Substitutions in a minibinder against an Hsp90 ATPase activator homologue

The target is Activator of Hsp90 ATPase homologue 1/2-like C-terminal domain-containing protein, possibly a single domain of it.

Target sequence: MKDFKKYFIIPATPDEVYLALTTEITARLWTGDEASIDPVEGGEFSMWDGAIIGKFISLEPGKKIVQQWYFGEQEEPSIVTLKLHEHKKGTSLEVNHLHIPDEAFDDIAEGWTNPYMASLIEFYEED

Starting minibinder sequence: NKEEEREEELEKLLKKLEYALDLQEEMIEEFVEDLGEAEDDEDAEEIIENYEDLDEFFLNRIDRLKKRIEEVLRQQ

Backbone model:
């Protein structure tokens, strides 16, 4: 299993980014794809028509989101921690993704940049 | 060619706008339903506050799309 960490600058406030990441209807809007989100501890989510599925572990509005992502059979849960900080140009969004299965790592690491954060950034940047 | 590229960009923007408007309608229907099921004034107030955040989110996206469409049309 491997870990991934990267920072992204999103041109929106932390509260706007938090809303985009935790609400079903906003997720459908900025991804352009099917999504289902229950934003409570233990609530499940699905994004990009099931390409990403998991559950929320903890939620701190405007600040931090902790999720488990499902990759099928695993000895250690795959844990995503998203931290949101104010930045001069909007939000500094820290992605810390622990315990990614080896066979999925390259796809997941690429996927965080494109389509995940690229879609979110483009949503606010007019293209 | 340039005219073909502009027509493709316009079509893409119009589809994005239609998608946003369709989802906005869905959101409004959910808001009306949720508000009709509110248990008391405190519950209703929370529903309204959540809707206001979502409404702003959608209006900002729709406004950006409209501005981009106007810009593309002026190139014609």
């Amino acid at each position: 299993m491997k870990d991934f960490k990267k920072y992204f600058i999103i041109p929106a406030t932390p509260d706007e980014v938090y809303l985009a990441l935790t609400t079903e209807i906003t997720a459908r809007l900025w991804t352009g794809d099917e999504a289902s989100i229950d934003p409570v501890e233990g609530g499940e989510f699905s994004m990009w028509d099931g390409a990403i599925i998991g559950k929320f572990i903890s939620l701190e509005p405007g600040k931090k989101i902790v999720q488990q992502w499902y990759f099928g059979e695993q000895e250690e849960p795959s844990i995503v921690t998203l931290k949101l900080h104010e930045h001069k140009k909007g939000t500094s969004l820290e992605v810390n993704h622990l315990h990614i299965p080896d066979e999925a790592f390259d796809d997941i690491a690429e996927g965080w940049t494109n389509p995940y954060m690229a879609s979110l950034i483009e949503f606010y940047e007019e293209d | 060619n340039k005219e073909e590229e502009r027509e493709e960009e316009l079509e893409k923007l119009l589809k994005k706008l239609e998608y946003a408007l369709d989802l906005q309608e869905e959101m409004i229907e959910e808001f009306v339903e949720d508000l009709g099921e509110a248990e008391d004034d405190e519950d209703a107030e929370e529903i309204i506050e959540n809707y206001e955040d979502l409404d702003e989110f959608f209006l900002n996206r729709i406004d950006r799309l409209k501005k981009r469409i106007e810009e593309v049309l002026r190139q014609q």

Every structure and outcome here is a computer prediction, and none comes from a binding experiment.

The first design makes the substitution Glu3Arg, and predicted affinity is essentially unchanged. Position 3 lies early in the binder's first helix, where neither side chain keeps a contact with the target. The starting sequence remains the parent, the best design so far and the one each new design is built from and compared with.

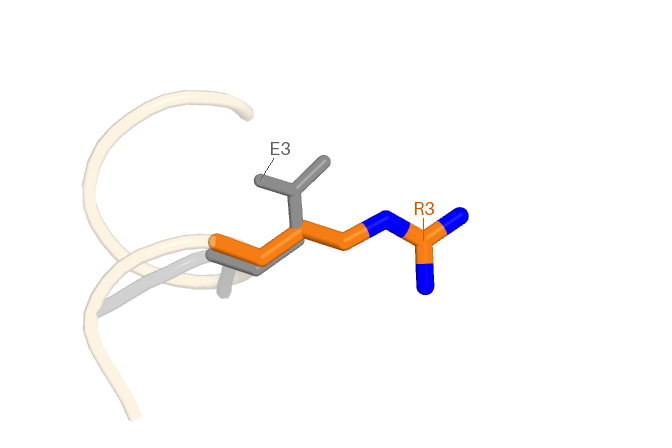
Glu3Arg, with the old side chain in gray and the new in orange; target residues, blue in these close-ups, are too distant to appear. Dashes in these pictures mark polar contacts in a single prediction; the discussion ignores those that don't recur across predictions.

Arg61Leu + Arg68Asn is predicted to impair binding severely. In the parent's second helix, Arg61 rests against target Leu29 and Phe123 and donates a hydrogen bond to the Phe123 backbone, while Arg68 grazes target Asp127. The model cannot place the new design with confidence. A leucine side chain cannot make that hydrogen bond, a plausible cause, though the two substitutions cannot be separated.

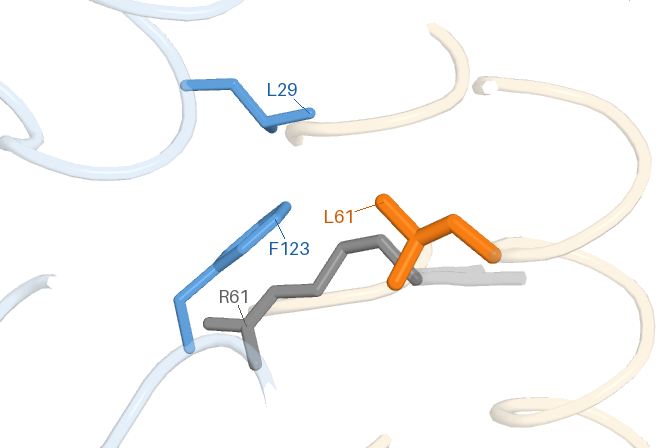
Arg61Leu beside target Leu29 and Phe123.

With Phe57Trp, the binder is much less likely to bind, by the model. Phe57, in the second helix, nestles among target Leu19, Ala20, Thr26, Leu29 and Phe123. Tryptophan yields no reliable complex, suggesting that this largely hydrophobic pocket is particular about shape and cannot take the larger ring system.

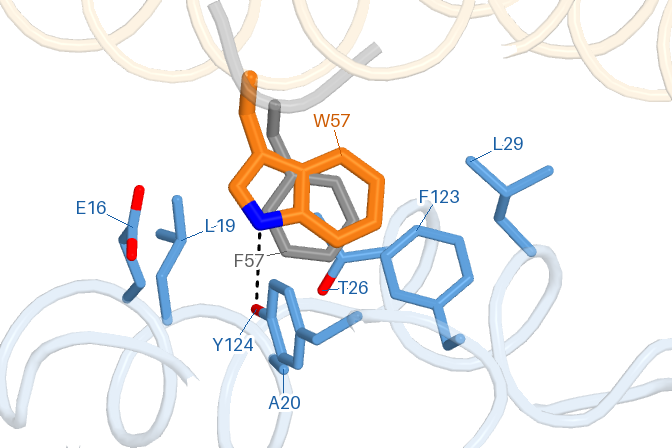
Phe57Trp among target Leu19, Ala20, Thr26, Leu29 and Phe123.

Glu26Tyr + Leu54Phe is expected to hurt badly. Binder Glu26, in the first helix, forms a salt bridge with target Arg28, and Leu54, in the second, lies against target Leu19 and Ile25. No dependable binding mode emerges. Tyrosine removes the charge needed for the bridge and phenylalanine may crowd its neighbours, so either could be responsible.

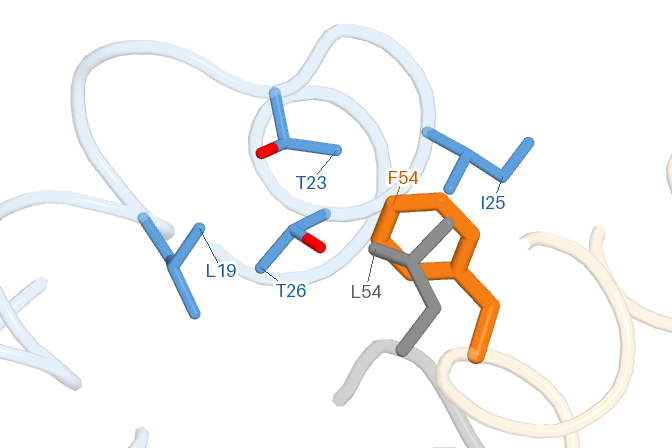
Leu54Phe near target Leu19, Thr23, Ile25 and Thr26.

Predicted affinity decreases sharply with Ala20Leu + Arg61Asn. Binder Ala20, in the first helix, only brushes target Leu29, and the new design's position on the target is uncertain. Leucine may be too bulky here, or asparagine too short to reach the target's Phe123 backbone as Arg61 does.

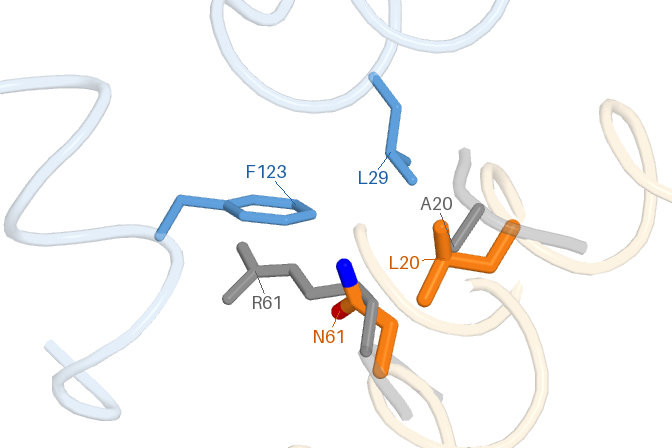
Arg61Asn and Ala20Leu, laid onto the parent's pose, with target Leu29 and Phe123.

Arg68Lys is predicted to improve binding. Where arginine only grazed target Asp127, lysine forms a salt bridge with target Glu122, hydrogen-bonds to the backbone of Glu125 and lies along Glu126. Binder Arg61 also gains a salt bridge to Glu122, although binder Glu71 now sits near the like-charged Asp127. Both residues at position 68 are positive, so the gain probably reflects how lysine's slimmer tip fits this acidic end of the target. This design becomes the parent.

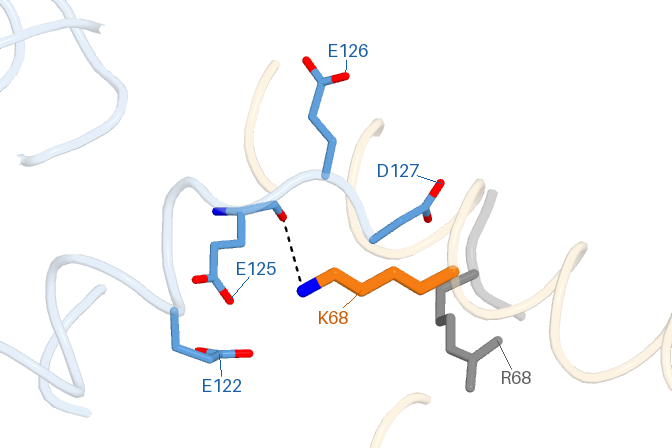
Arg68Lys with target Glu122, Glu125, Glu126 and Asp127.

Phe57His + Arg64Met makes the binder far less likely to bind, by the model. In the parent, Arg64 of the second helix hydrogen-bonds to the target's Phe123 backbone and touches Tyr124 and Glu126. The new complex is too uncertain to read. Methionine cannot supply that hydrogen bond, and histidine puts a smaller, polar ring in the hydrophobic pocket, so both may contribute.

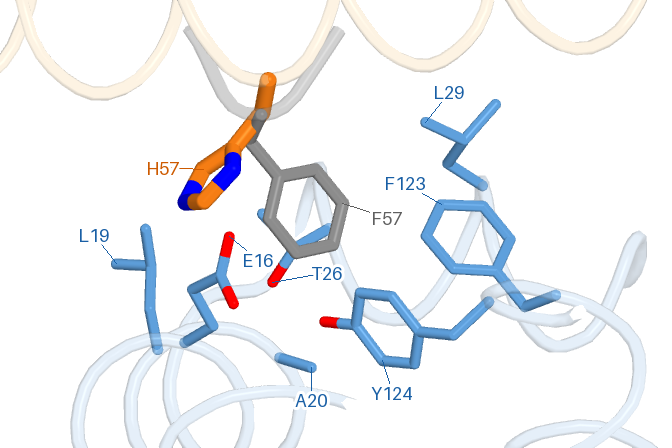
Phe57His, laid onto the parent's pose, among target Leu19, Ala20, Thr26, Leu29 and Phe123.

For Leu23Ala, predicted affinity decreases steeply. Binder Leu23 reaches from the first helix to target Ile25, Arg28 and Leu29, and without it the model finds no convincing arrangement. Alanine's methyl group is presumably too small to cover this surface.

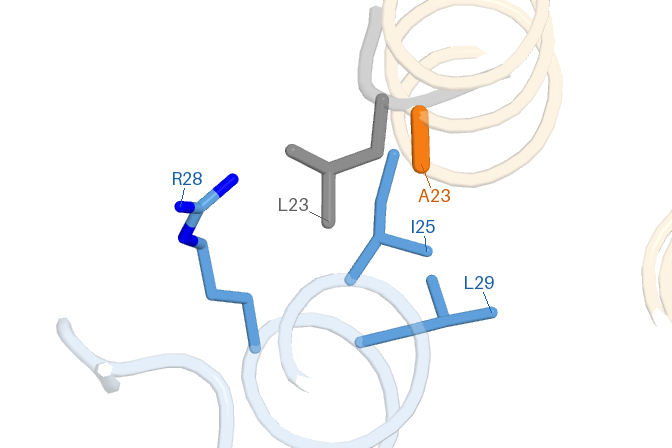
Leu23Ala facing target Ile25, Arg28 and Leu29.

Leu54Phe + Lys68Glu is expected to hurt greatly, and it gives no trustworthy complex. Glutamate replaces the salt bridge to target Glu122 with a negative charge that the acidic region should repel. Phenylalanine may also fit poorly against target Leu19 and Ile25, but its share is unknown because both designs containing it carry another substitution.

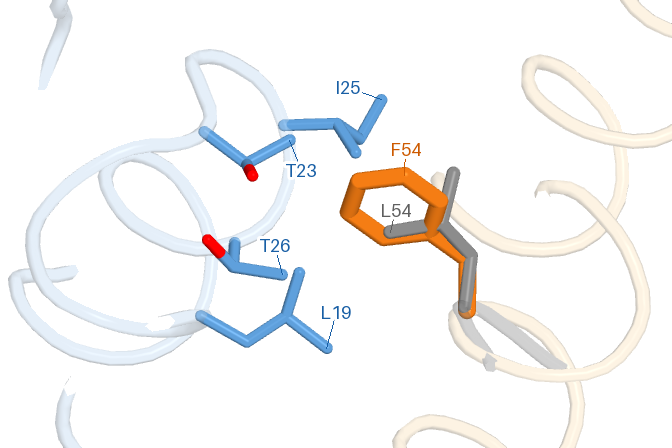
Leu54Phe, laid onto the parent's pose, near target Leu19, Thr23, Ile25 and Thr26.

Ala20Lys is predicted to impair binding substantially. The binder adopts a different pose, in which the lysine hydrogen-bonds to the target's Phe123 backbone, whereas alanine sat lightly against target Leu29. Together with the earlier leucine design, this suggests that the original arrangement leaves little room at position 20. A new hydrogen bond need not make up for a displaced interface.

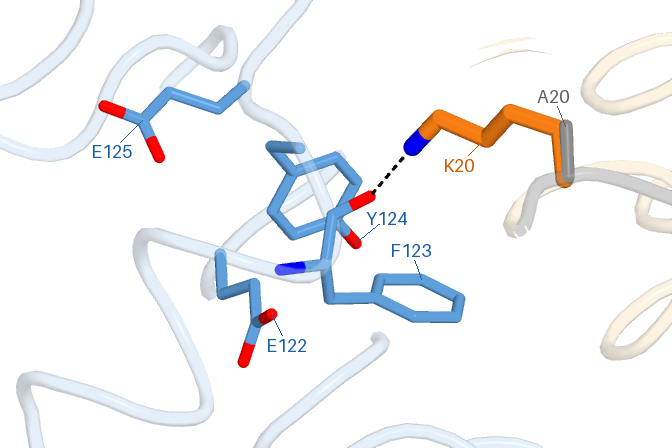
Ala20Lys, with the parent laid onto the new pose, near target Glu122, Phe123, Tyr124 and Glu125.

Predicted affinity increases with Glu25Ala + Glu71Lys. Binder position 25, in the first helix, has no lasting target contact before or after. In the second helix, lysine replaces the glutamate that sat near target Asp127 and makes only slight contact with it. Relief of that repulsion is a reasonable explanation, but alanine could also help by favoring the helix or reducing the binder's negative charge. Both substitutions join Arg68Lys in the new parent.

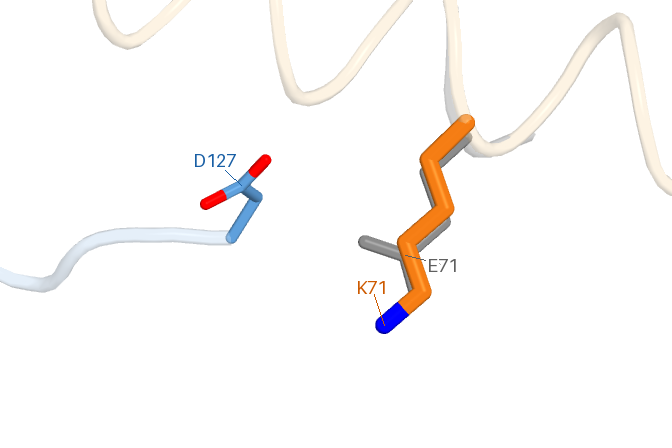
Glu71Lys beside target Asp127.

Tyr19Arg + Phe57Ile leaves the binder much less likely to bind, by the model. Binder Tyr19, in the first helix, hydrogen-bonds to the target's Arg28 backbone and lies against Arg28, Leu29 and Gly32. Arginine keeps that bond and adds one to the Asp33 backbone, but loses Leu29 and brings its positive charge close to Arg28. Isoleucine touches only target Leu19 and Phe123, and binder Arg61 loses its backbone hydrogen bond. Repulsion and an underfilled pocket may both matter.

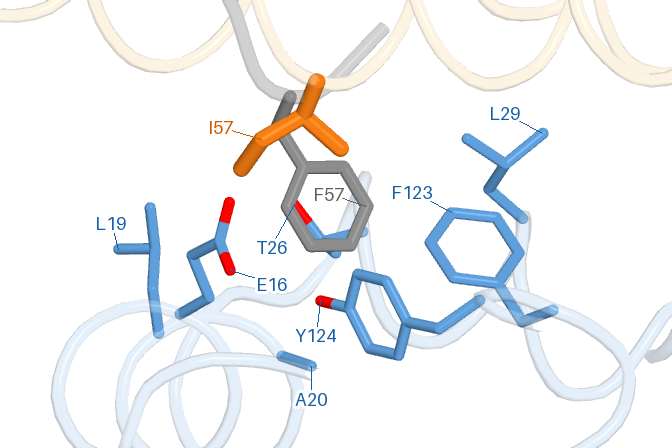
Phe57Ile among target Leu19, Ala20, Thr26, Leu29 and Phe123.

Phe57Tyr + Arg64Val is expected to hurt considerably. Tyrosine hydrogen-bonds to the target's Glu16 backbone and reaches Tyr124, but gives up target Ala20 and Leu29, as though its hydroxyl shifts the ring. Valine loses Arg64's hydrogen bond and merely skims target Glu125, while binder Arg61 loses its salt bridge to Glu122. The loss cannot be assigned to either substitution alone.

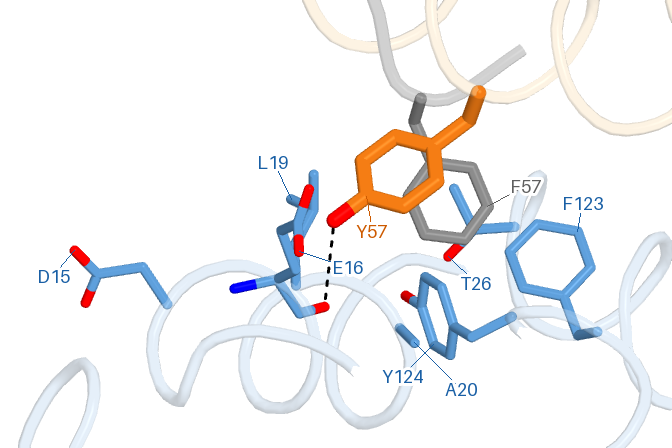
Phe57Tyr near target Glu16, Leu19, Ala20, Thr26, Phe123 and Tyr124.

Met27Phe brings a large decrease in predicted affinity. This first-helix methionine has only a faint contact with target Ile25, and phenylalanine has no persistent one. Binder Tyr19 loses target Leu29, while Leu54 picks up target Thr23. The rigid ring may nudge the helices, but these small shifts do not readily explain so large an effect.

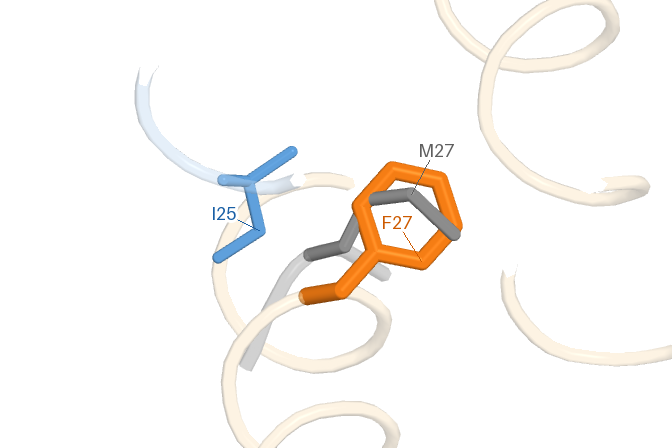
Met27Phe near target Ile25.

Gly36Ala is expected neither to help nor to hurt. Alanine generally suits a helix better than glycine, but neither residue engages the target from this spot in the first helix, and the parent is retained.

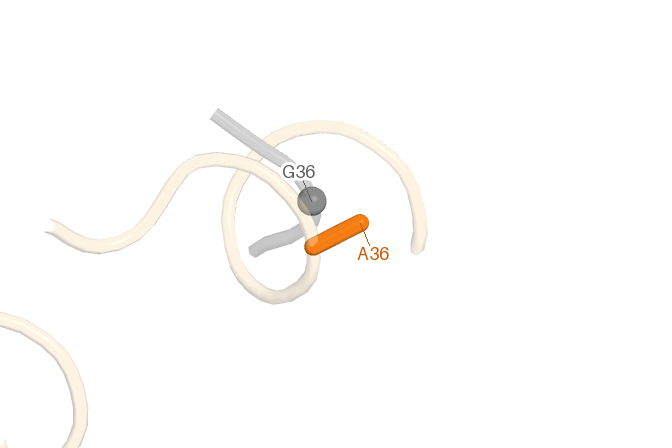
Gly36Ala, with no target residue near enough to draw.

Phe57Met is predicted to impair binding heavily. Methionine keeps target Thr26, Leu29 and Phe123 but misses Leu19 and Ala20. Binder Tyr19 no longer rests against target Arg28 and Leu29, and Arg61 loses its hydrogen bond to Phe123. New bonds from Tyr19 to the target's Asp33 backbone and from Arg64 to its Glu125 backbone apparently do not compensate. As with tryptophan, hydrophobicity alone seems insufficient without phenylalanine's shape.

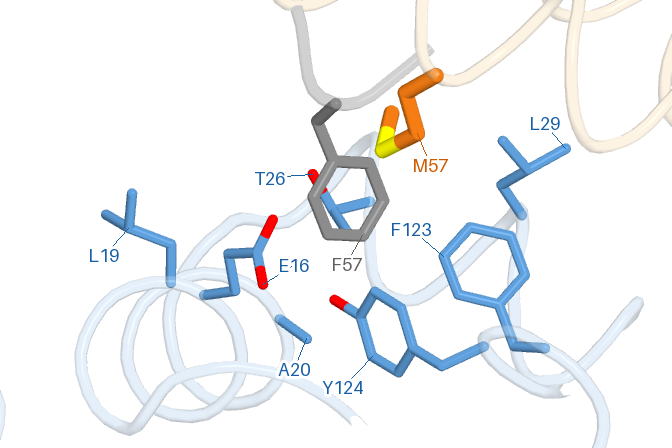
Phe57Met among target Leu19, Ala20, Thr26, Leu29 and Phe123.

With Glu39Asp + Arg74Lys, the binder is about as likely to bind as before, by the model. Both substitutions preserve charge, and neither the loop position 39 nor position 74 in the second helix holds a target contact in either design. They are not carried forward.

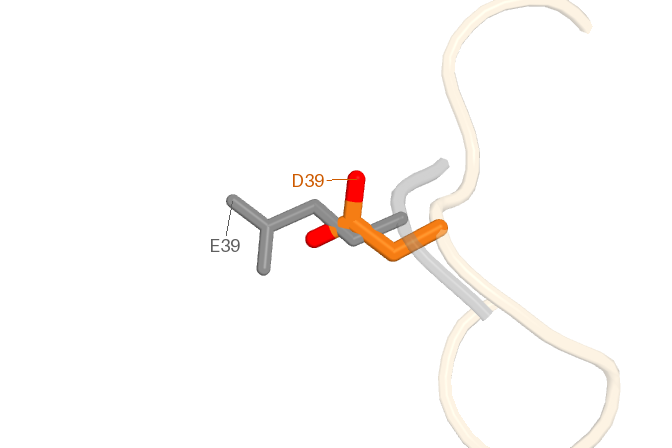
Glu39Asp, with no target residue close enough to show.

Predicted affinity decreases markedly with Phe58Met. Phe58, in the second helix, spans target Ile25 and Leu29, whereas methionine keeps only Leu29. Binder Phe57 gains a contact with target Tyr124, but the broad ring at position 58 seems necessary to cover the hydrophobic patch.

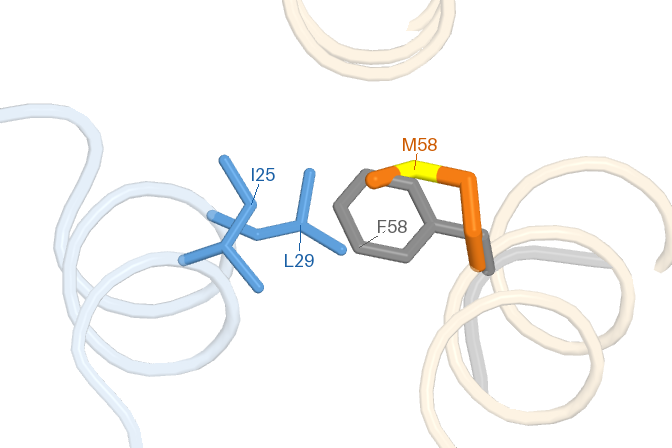
Phe58Met against target Ile25 and Leu29.

Tyr19Arg + Phe58Ala is expected to hurt severely, and the model cannot settle on a complex. The pair removes two aromatic rings that border target Leu29. Alanine probably leaves target Ile25 poorly covered and arginine may again be repelled by target Arg28, though their separate effects are unknown.

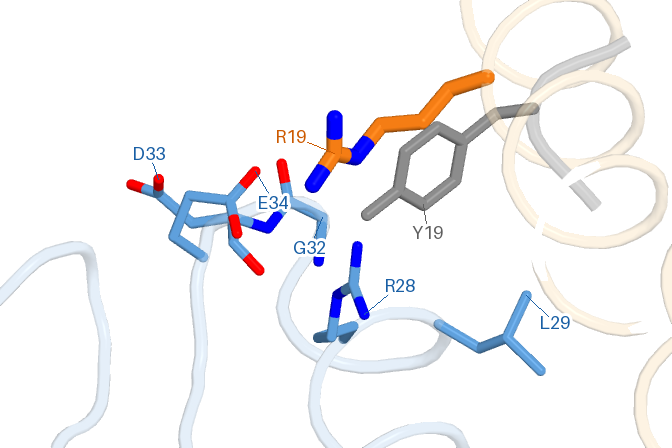
Tyr19Arg near target Arg28, Leu29, Gly32 and Asp33.

The best design overall carries Glu25Ala + Arg68Lys + Glu71Lys. It has a confidently modelled interface and higher predicted affinity than the start. It keeps the original hydrophobic contacts, and binder Lys16, Arg61 and Lys68 all form salt bridges with target Glu122.

Final sequence: NKEEEREEELEKLLKKLEYALDLQAEMIEEFVEDLGEAEDDEDAEEIIENYEDLDEFFLNRIDRLKKKIEKVLRQQ

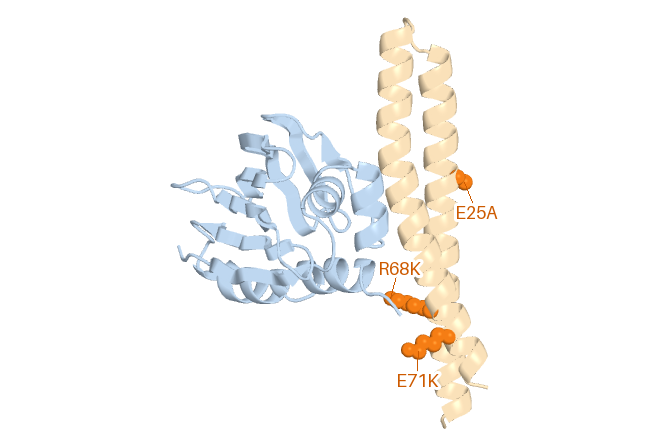
The final complex, with the target in pale blue, the binder in pale orange and the side chains that differ from the start as orange spheres.

The predictions favor a closely fitted hydrophobic core against target Leu19, Ile25, Leu29 and Phe123. On the binder, that means phenylalanine at 57 and 58 and leucine at 23, with alanine kept at 20 and methionine at 27. Tyr19, Glu26 and Leu54 are also worth keeping, for their contacts with target Arg28 and the hydrophobic patch, although they were only changed in pairs.

Toward the target's acidic tail, from Glu122 to Asp127, the predictions favor long, positive side chains. Lysine at 68 has the clearest support, while the case for arginine at 61 and 64 and lysine at 71 rests on their contacts and on paired substitutions. They argue against negative charge facing that tail, positive charge beside target Arg28, and shrinking or enlarging the core side chains, even when a new hydrogen bond appears in exchange.